The starting design was an antibody Fv that lay across a helix and a neighboring strand of its target, a DUF488 domain-containing protein from Microbacterium. All structures and binding changes described here came from computation, and none was observed experimentally.

Target: MIGIGYEGLSGDQLVASLKAEGIEVLVDVRLTPLSRKPGLSKRALSAALTAAGIRYVHDRRLGNPKENRSAYADAASEDGVAARARYRELISGGEGADAVRELAALAEEHAVAVLCFEADQTHCHREQVIAAVKEVVTSVLV

Starting design: VH: EVQLQQSGTVLARPGASVKMSCEASGYTSTAIAIHWVKQRPGQGLEWIGAIFPKYGRASYIQKFKGKAKLTAVTSTTSVYMELSSLTNEDSAVYYCTLVQVYPLEVYWGQGTLVTVSA VL: EIVLTQSPVTLSVTPGDSVSLSCRASRDVDDDLHWFQQTSHESPRLLIKYADELASGIPSRFSGSGSGTDFTLSINSVETEDFGMYFCQQDVGLTDTFGGGTKLEIK

This is the structural model for those sequences.
């Protein structure tokens, strides 16, 4: 399972990258999948992926609340550390934990990529989604 | 216009397998998938799964994993559904649909009647 | 699996009546809910897409509303060709589901 951000990419470039990696399913973890960039809003992105033979899934349960996003830009700051802790707690229980388990099951059957905005994965909550899924997969195999 | 032609009625015995076809024509979009839907007499609609006809990649709802298998001929728009280990519960009309993703349009085939009897 | 619960199961009306059909999802499906009509013994057809958008060729007496978990299909002044089954469908995830359907029948 890999992460991908669309910062600095067109919709066509994003789809081309996913095809080059052999991705079968794109899981969009944006809380609100809107973009003014052509081809990157939910419906248009789903169409471009379908045309390339890639399934599109949007999972709001893995979204990062709006007020929690800006602090991700600086991972080393106190605010950046605190924001990451809040998101980790969010996906450790309830619907978030259910979404992580479902994503882990999906990744066992398919080549999956996780999408959010930031090109740098260390500046986006998708890194924590990937880590959480990895823990689930490792615990099942052990 | 868009047309989906499905194969004819099937009579089968319990434990057998059946393979039915769906051929789509008249569409212009590349953002399409073929979905399969079951309807027992007097009952509602059950979604089975979907396949990308160009790529042959399929997905299924859990109930039909191992029961249904979707395949496609990548050089055509023909798709197939195979149902295995047939029981009386598999007696139904099976629809294929062409789903265009954006703008959303859904076209239905005429259905294939499957009757399973001893 | 996302469960869609439709109500009522059966709705008996006279032509000219106005009606509302309900669909409730077991979790938030945003606006990824569509309505299908099946009349007589024909294949279903798309009626409403994305909760509130009228599908191509569908009469304006049909309308949809809702988002999240609660959705409504409305028919203003039912006509004789409207009697039949109505199904909601969600396509949020990798797999779709249908509601159990509402039968619209003549009183």
């Amino acid at each position: 399972m890999i992460g991908i951000g669309y910062e600095g990419l067109s919709g066509d470039q994003l789809v081309a990258s996913l095809k080059a990696e052999g991705i079968e399913v794109l899981v969009d973890v944006r809380l609100t999948p809107l973009s003014r960039k052509p081809g990157l809003s939910k419906r248009a992105l789903s169409a471009a992926l379908t045309a390339a033979g890639i399934r599109y899934v949007h999972d709001r349960r893995l979204g990062n609340p709006k007020e929690n996003r800006s602090a991700y830009a600086d991972a080393a700051s106190e605010d950046g550390v605190a924001a990451r802790a809040r998101y980790r707690e969010l996906i450790s229980g309830g619907e978030g934990a259910d979404a992580v388990r479902e994503l882990a099951a999906l990744a066992e059957e398919h080549a999956v990529a996780v999408l959010c905005f930031e090109a740098d994965q260390t500046h986006c909550h998708r890194e924590q989604v990937i880590a959480a899924v990895k823990e689930v997969v490792t615990s099942v195999l052990v | 216009e868009v047309q989906l032609q499905q194969s004819g009625t099937v009579l089968a015995r319990p434990g057998a397998s059946v393979k039915m076809s769906c051929e789509a024509s008249g569409y212009t979009s590349t953002a399409i998938a073929i979905h399969w839907v079951k309807q027992r007499p007097g009952q509602g609609l059950e979604w089975i799964g979907a396949i990308f006809p160009k790529y042959g990649r399929a997905s299924y709802i859990q109930k039909f994993k191992g029961k249904a298998k979707l395949t496609a001929v990548t050089s055509t728009t023909s798709v197939y559904m195979e149902l295995s280990s047939l029981t009386n519960e598999d007696s139904a009309v099976y629809y294929c649909t062409l789903v265009q993703v954006y703008p959303l349009e859904v076209y239905w085939g005429q259905g294939t009647l499957v009757t399973v009897s001893a | 699996e996302i469960v869609l619960t439709q109500s009522p199961v059966t709705l008996s009306v006279t032509p000219g009546d106005s009606v509302s059909l309900s669909c409730r999802a077991s979790r938030d499906v945003d606006d990824d809910l569509h309505w299908f009509q099946q009349t007589s013994h024909e294949s279903p057809r798309l009626l409403i897409k994305y909760a509130d958008e009228l599908a191509s060729g569908i009469p304006s007496r049909f309308s949809g509303s809702g988002s999240g978990t609660d959705f409504t299909l409305s028919i203003n002044s039912v006509e004789t060709e409207d009697f039949g089954m109505y199904f909601c469908q969600q396509d949020v995830g990798l797999t779709d589901t249908f509601g159990g359907g509402t039968k619209l029948e003549i009183k």

Numbering is sequential along each chain. H: and L: mark the heavy and light chains, and unprefixed residues belong to the target.

The heavy chain covered the small side chains along the helix, with H:Ala31, H:Val101 and H:Tyr102 around Ala47, and H:Phe52 and H:Tyr55 near the turn at Gly53. The light chain faced a basic patch, where L:Asp28, L:Asp30, L:Asp31, L:Asp32 and L:Glu53 formed salt bridges with Lys42, Arg43 and Arg60. L:Leu94 rested against Val25, Arg55 and Val57 on the strands. Each mutant was compared with the baseline, the best design up to that point.

The first mutant, with leucine in place of H:Thr30, tryptophan in place of H:Tyr55 and lysine in place of L:Leu94, was predicted to impair binding severely. It could not be placed reliably on the target. Tryptophan lacks the hydroxyl of the tyrosine, which had hydrogen-bonded to the Ala51 backbone, and lysine brought charge to a largely hydrophobic site. Either could have contributed.

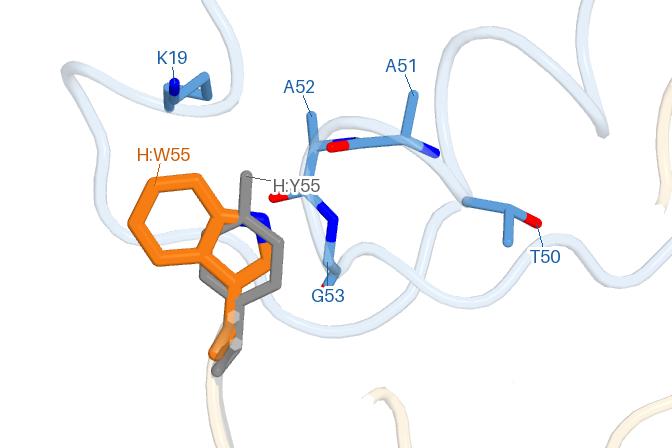
Tryptophan in place of H:Tyr55, overlaid on the earlier pose near Ala51 and Gly53, with the old side chain gray, the new one orange and target residues blue. Each close-up shows one of several predicted models, with close polar atoms joined by dashes; only those that persist from model to model count as bonds in the text.

With leucine in place of H:Phe52, aspartate in place of H:Tyr55 and arginine in place of L:Gly93, predicted affinity was far lower, again without a dependable pose. The aromatic rings had covered the stretch from Thr50 to Arg55, and the new arginine may also have been repelled by nearby Arg55.

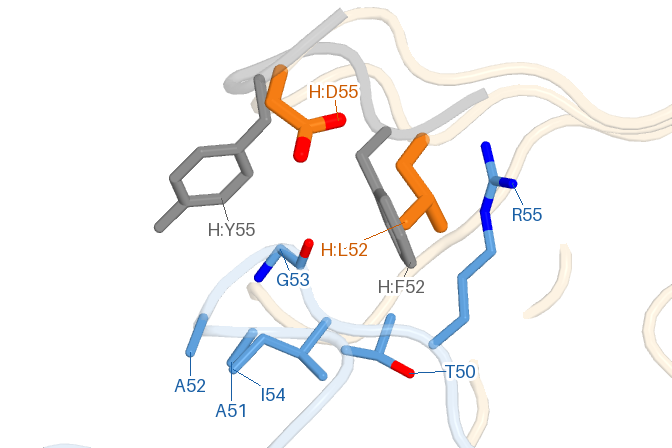
Leucine in place of H:Phe52 and aspartate in place of H:Tyr55, with Thr50 through Arg55.

Threonine in place of L:Asp30, serine in place of L:Asp32 and leucine in place of L:Tyr50 were together computed to be highly unfavorable. No trustworthy complex emerged. Both aspartates had paired with Lys42 and the tyrosine had lain against Arg43, so the basic patch probably lost too many partners.

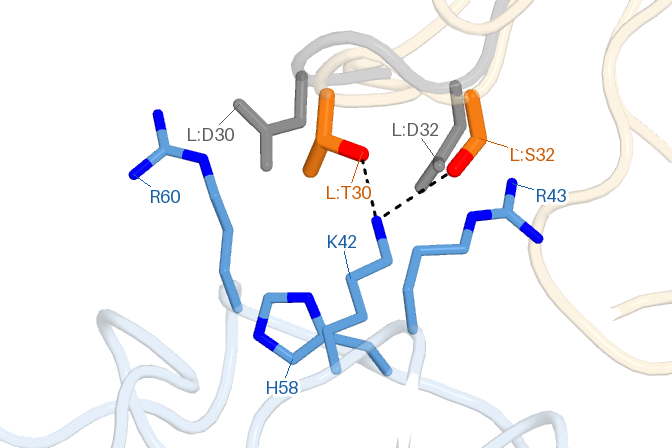
Threonine in place of L:Asp30 and serine in place of L:Asp32, near Lys42, Arg43 and Arg60.

Valine in place of H:Lys54 and asparagine in place of H:Arg57 left predicted affinity about the same. Neither residue at H:54 made lasting contact. The asparagine gave up the arginine's salt bridge to Glu24 but kept the hydrogen bond to the Gly53 backbone, suggesting that the salt bridge was dispensable. The baseline stayed.

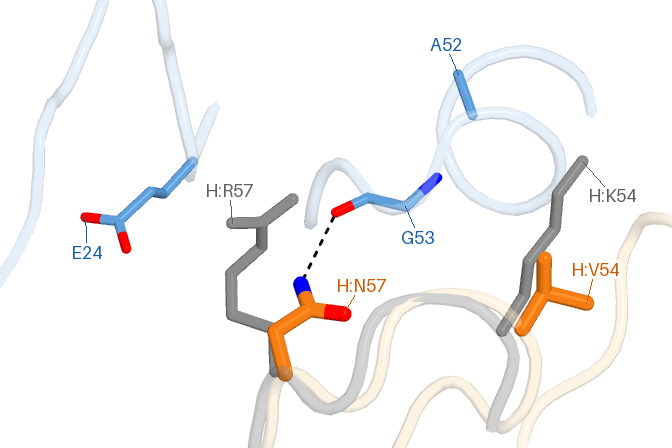
Asparagine in place of H:Arg57 and valine in place of H:Lys54, near Glu24 and Gly53.

A mutant carrying valine in place of H:Thr30 and glycine in place of L:Asp32 was predicted to weaken binding greatly, and its placement was uncertain. The threonine had only grazed the helix, whereas the aspartate had paired with Lys42. That made the glycine the likelier cause, although it was not tested alone.

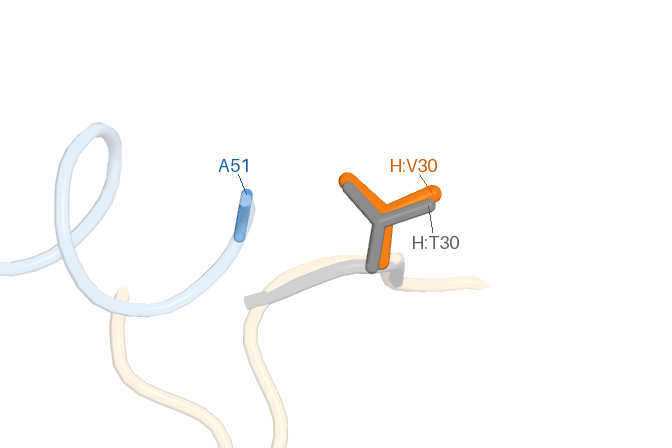
Valine in place of H:Thr30, overlaid on the earlier pose beside Ala51.

Aspartate in place of H:Thr30 and asparagine in place of H:Arg57 were predicted to improve binding. The aspartate settled against Ala51. The asparagine kept the Gly53 hydrogen bond and added a backbone bond to Arg55, while L:Leu94 lost its own bond to that residue. Since the asparagine had already appeared in a neutral mutant, the aspartate may have made the difference, but the accompanying swaps differed. Both changes entered the baseline.

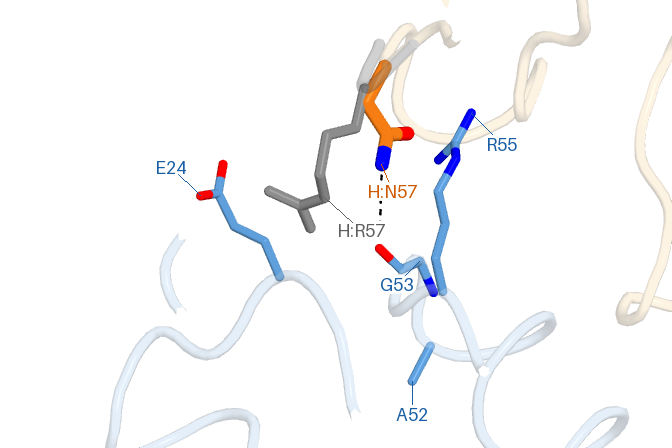
Asparagine in place of H:Arg57, with Glu24, Gly53 and Arg55.

Predicted affinity was lower with serine in place of L:Arg27 and arginine in place of L:Tyr50. The serine ended a like-charge encounter with Arg61, but also the packing there. The new arginine put positive charge beside Arg43, which exchanged its salt bridge with L:Glu53 for one with L:Asp32. One repulsion had apparently been traded for another.

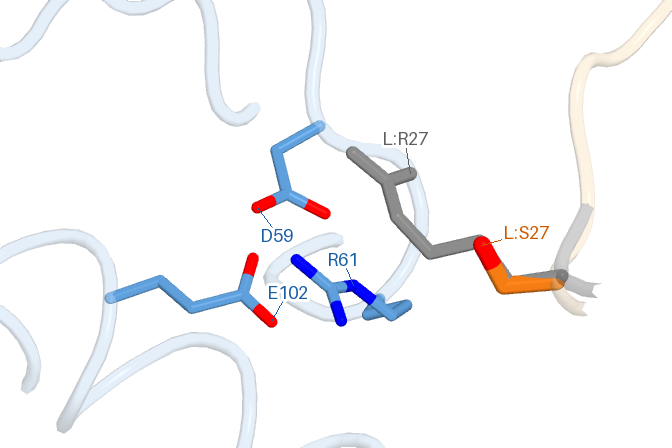
Serine in place of L:Arg27, near Asp59, Arg61 and Glu102.

Tyrosine in place of H:Phe52 and glycine in place of H:Tyr102 were computed to be roughly neutral, and were not kept. The new ring still covered Thr50, Gly53 and Ile54 but left Arg55. Glycine surrendered nearly all the packing on Arg43, Ala44 and Ala47. Backbone hydrogen bonds from L:Gly93 and L:Leu94 to Arg55 appeared and may have compensated.

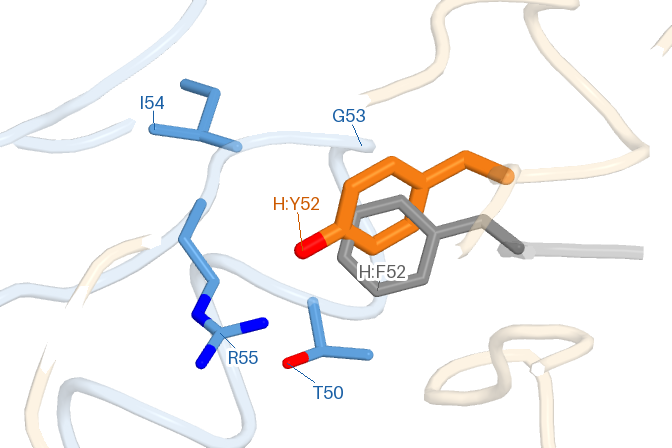
Tyrosine in place of H:Phe52, with Thr50, Gly53, Ile54 and Arg55.

Putting arginine in place of H:Tyr102 and leucine in place of L:Asp30 was predicted to impair binding sharply. The arginine stayed on Ala44 and Ala47 but lost contact with Arg43. The leucine packed against Pro33, His58 and Arg60, at the cost of the aspartate's salt bridges to Lys42 and Arg60. Both swaps made the binder more positive opposite a basic surface, which plausibly outweighed the new packing.

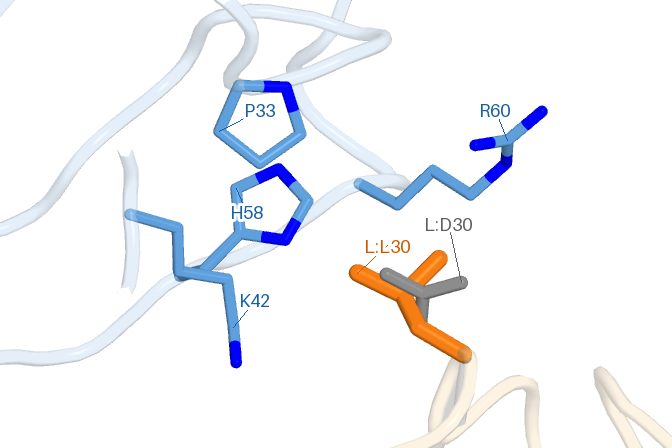
Leucine in place of L:Asp30, among Pro33, Lys42, His58 and Arg60.

For tyrosine in place of H:Phe52 with lysine in place of L:Leu94, predicted affinity was much lower, and no convincing pose was found. The same tyrosine had been tolerated in another pairing, so suspicion fell on the lysine. Leucine had nestled against Val25, Val57, Leu106 and Arg55, a setting poorly suited to a positive charge.

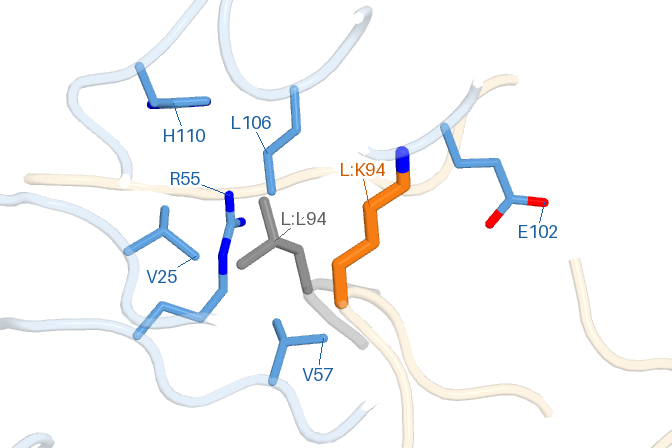
Lysine in place of L:Leu94, near Val25, Arg55, Val57 and Leu106.

Isoleucine in place of H:Phe52, valine in place of H:Lys54 and threonine in place of H:Ala58 were predicted to strengthen binding. Isoleucine retained Thr50, Gly53 and Arg55 but no longer reached Ile54. The valine had no persistent contact, and the threonine, like the alanine, merely brushed Arg55. These contacts did not explain the gain. All three swaps joined the baseline.

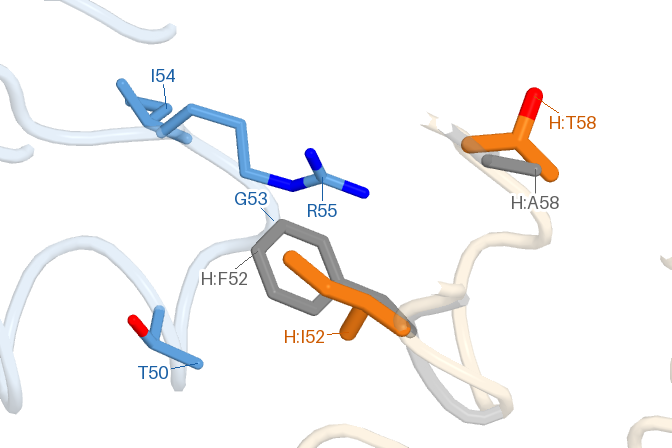
Isoleucine in place of H:Phe52 and threonine in place of H:Ala58, with Thr50, Gly53, Ile54 and Arg55.

The combination of lysine in place of H:Tyr55 and alanine in place of L:Arg27 was computed to be unfavorable. Lysine touched only Gly53, losing the tyrosine's hydrogen bond to Ala51 and its cover over Ala51 and Ala52. Alanine fell short of Arg61. Packing was thus lost at both sites, and relieving the like-charge pair apparently did not make up for it.

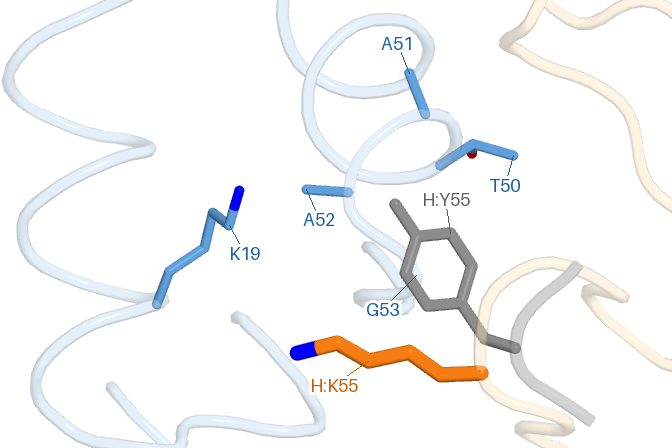
Lysine in place of H:Tyr55, beside Ala51, Ala52 and Gly53.

Threonine in place of H:Asn57, histidine in place of L:Arg27 and phenylalanine in place of L:Tyr50 were predicted to weaken binding substantially. Threonine kept the Gly53 hydrogen bond but replaced the backbone bond to Arg55 with packing. Histidine did not hold on to Arg61, while phenylalanine still lay against Arg43. Such modest changes did not readily account for so large a drop.

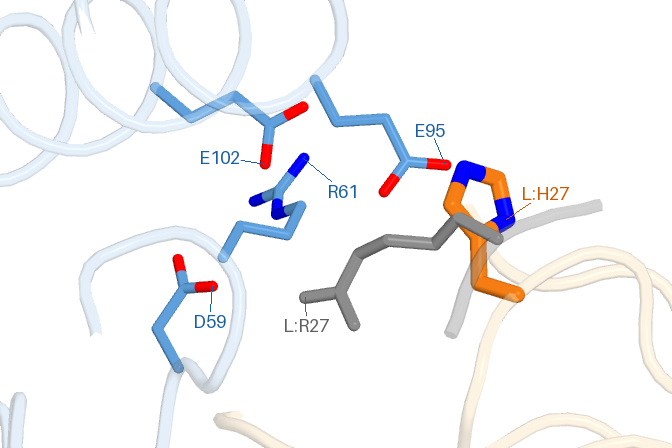
Histidine in place of L:Arg27, near Arg61, Glu95 and Glu102.

With glutamate in place of L:Asp31 and leucine in place of L:Asp32, predicted affinity was markedly lower. The longer glutamate kept the salt bridge to Lys42 but lost the one to Arg43, and leucine scarcely reached Lys42. The patch seemed to need carboxylates in the right positions as well as overall negative charge.

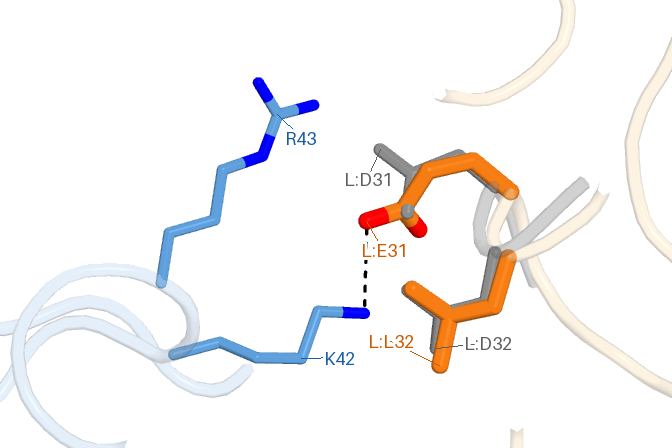
Glutamate in place of L:Asp31 and leucine in place of L:Asp32, facing Lys42 and Arg43.

Glutamine in place of H:Ala33 and leucine in place of H:Tyr102 were computed to be favorable. The glutamine just reached Thr50 and Arg55. The leucine kept Arg43 and shifted from Ala44 to Ala47, a reasonable partner for an aliphatic side chain. H:Asn57 gained a hydrogen bond to the Glu24 backbone and L:Leu94 regained its bond to Arg55, although L:Asp31 let go of Lys42. Neither swap could be credited alone, and the pair became part of the baseline.

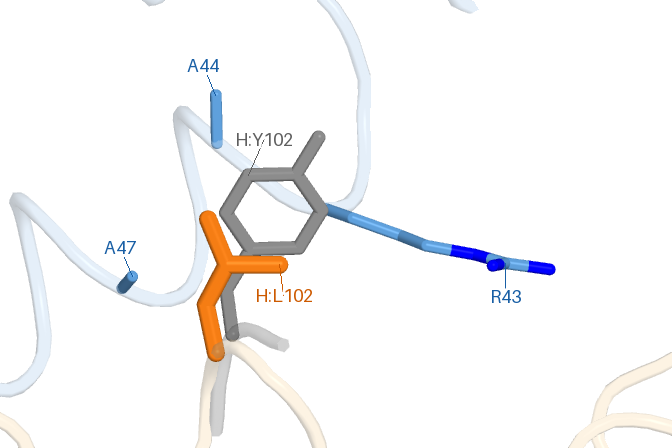
Leucine in place of H:Tyr102, against Arg43, Ala44 and Ala47.

Restoring phenylalanine in place of H:Ile52 and tyrosine in place of H:Leu102 was predicted to impair binding. Phenylalanine recovered Ile54 and L:Asp31 recovered Lys42, but tyrosine missed Ala47, and H:Asn57 lost its hold on Glu24 and Arg55. At least one of the aliphatic residues therefore appeared to suit this background better than the original ring.

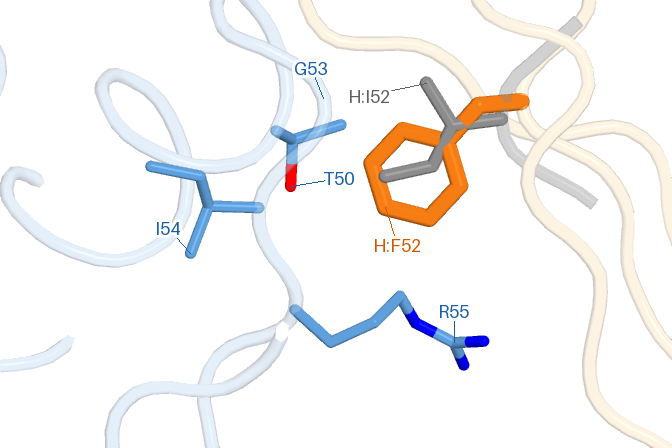
Phenylalanine in place of H:Ile52, with Thr50, Gly53, Ile54 and Arg55.

Histidine in place of H:Asn57, phenylalanine in place of H:Ser59 and tryptophan in place of L:Asp31 were predicted to weaken binding. Histidine kept only the Gly53 hydrogen bond. Phenylalanine traded the serine's hydrogen bond to Arg55 for packing on Val25, Arg55 and His110, while tryptophan gave up the Arg43 salt bridge and found no stable partner. New hydrogen bonds from H:Gln33 to Thr50 and Arg55 apparently could not offset these losses.

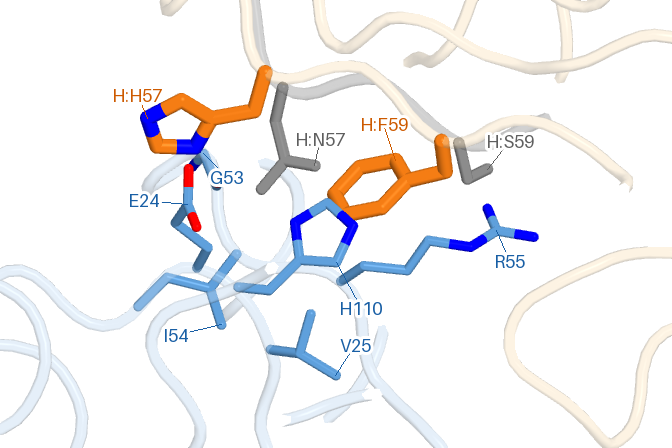
Histidine in place of H:Asn57 and phenylalanine in place of H:Ser59, near Glu24, Val25, Gly53, Arg55 and His110.

The best design overall carried H:Asp30, H:Gln33, H:Ile52, H:Val54, H:Asn57, H:Thr58 and H:Leu102, with the light chain unchanged. Its interface was modelled with confidence, and its predicted affinity was far higher than at the start.

Final design: VH: EVQLQQSGTVLARPGASVKMSCEASGYTSDAIQIHWVKQRPGQGLEWIGAIIPVYGNTSYIQKFKGKAKLTAVTSTTSVYMELSSLTNEDSAVYYCTLVQVLPLEVYWGQGTLVTVSA VL: EIVLTQSPVTLSVTPGDSVSLSCRASRDVDDDLHWFQQTSHESPRLLIKYADELASGIPSRFSGSGSGTDFTLSINSVETEDFGMYFCQQDVGLTDTFGGGTKLEIK

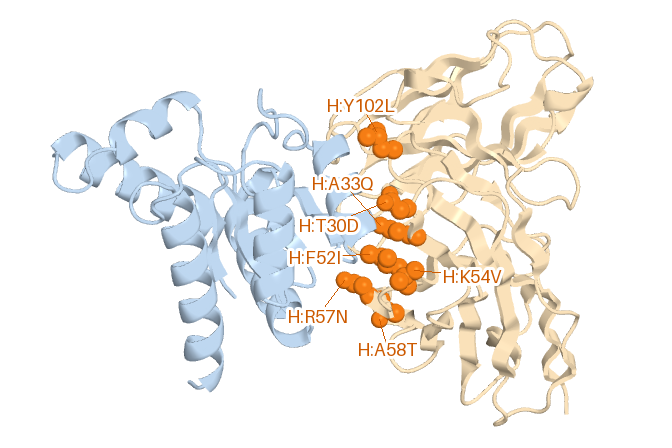
The whole final complex, with the target pale blue, the binder pale orange and side chains that differ from the start as orange spheres.

Although swaps were always tested in groups, the predictions favored a consistent arrangement. The basic patch of Lys42, Arg43 and Arg60 called for carboxylates, supplied by L:Asp28, L:Asp30, L:Asp31, L:Asp32 and L:Glu53, with L:Tyr50 against Arg43. The helix face and its turn suited compact hydrophobic residues at H:31, H:52, H:101 and H:102, capped by H:Tyr55 bonding to the Ala51 backbone. The strand edge and adjoining loops suited small polar partners, H:Asn57 and H:Ser59, while the patch around Val25, Val57 and Leu106 suited the hydrophobic L:Leu94.

The predictions argued against removing the light-chain aspartates, adding positive charge near Arg43 or Arg55, or replacing H:Tyr55 or L:Tyr50. Even L:Arg27, despite its like charge beside Arg61, was best left alone, since every mutant that replaced it had lower predicted affinity.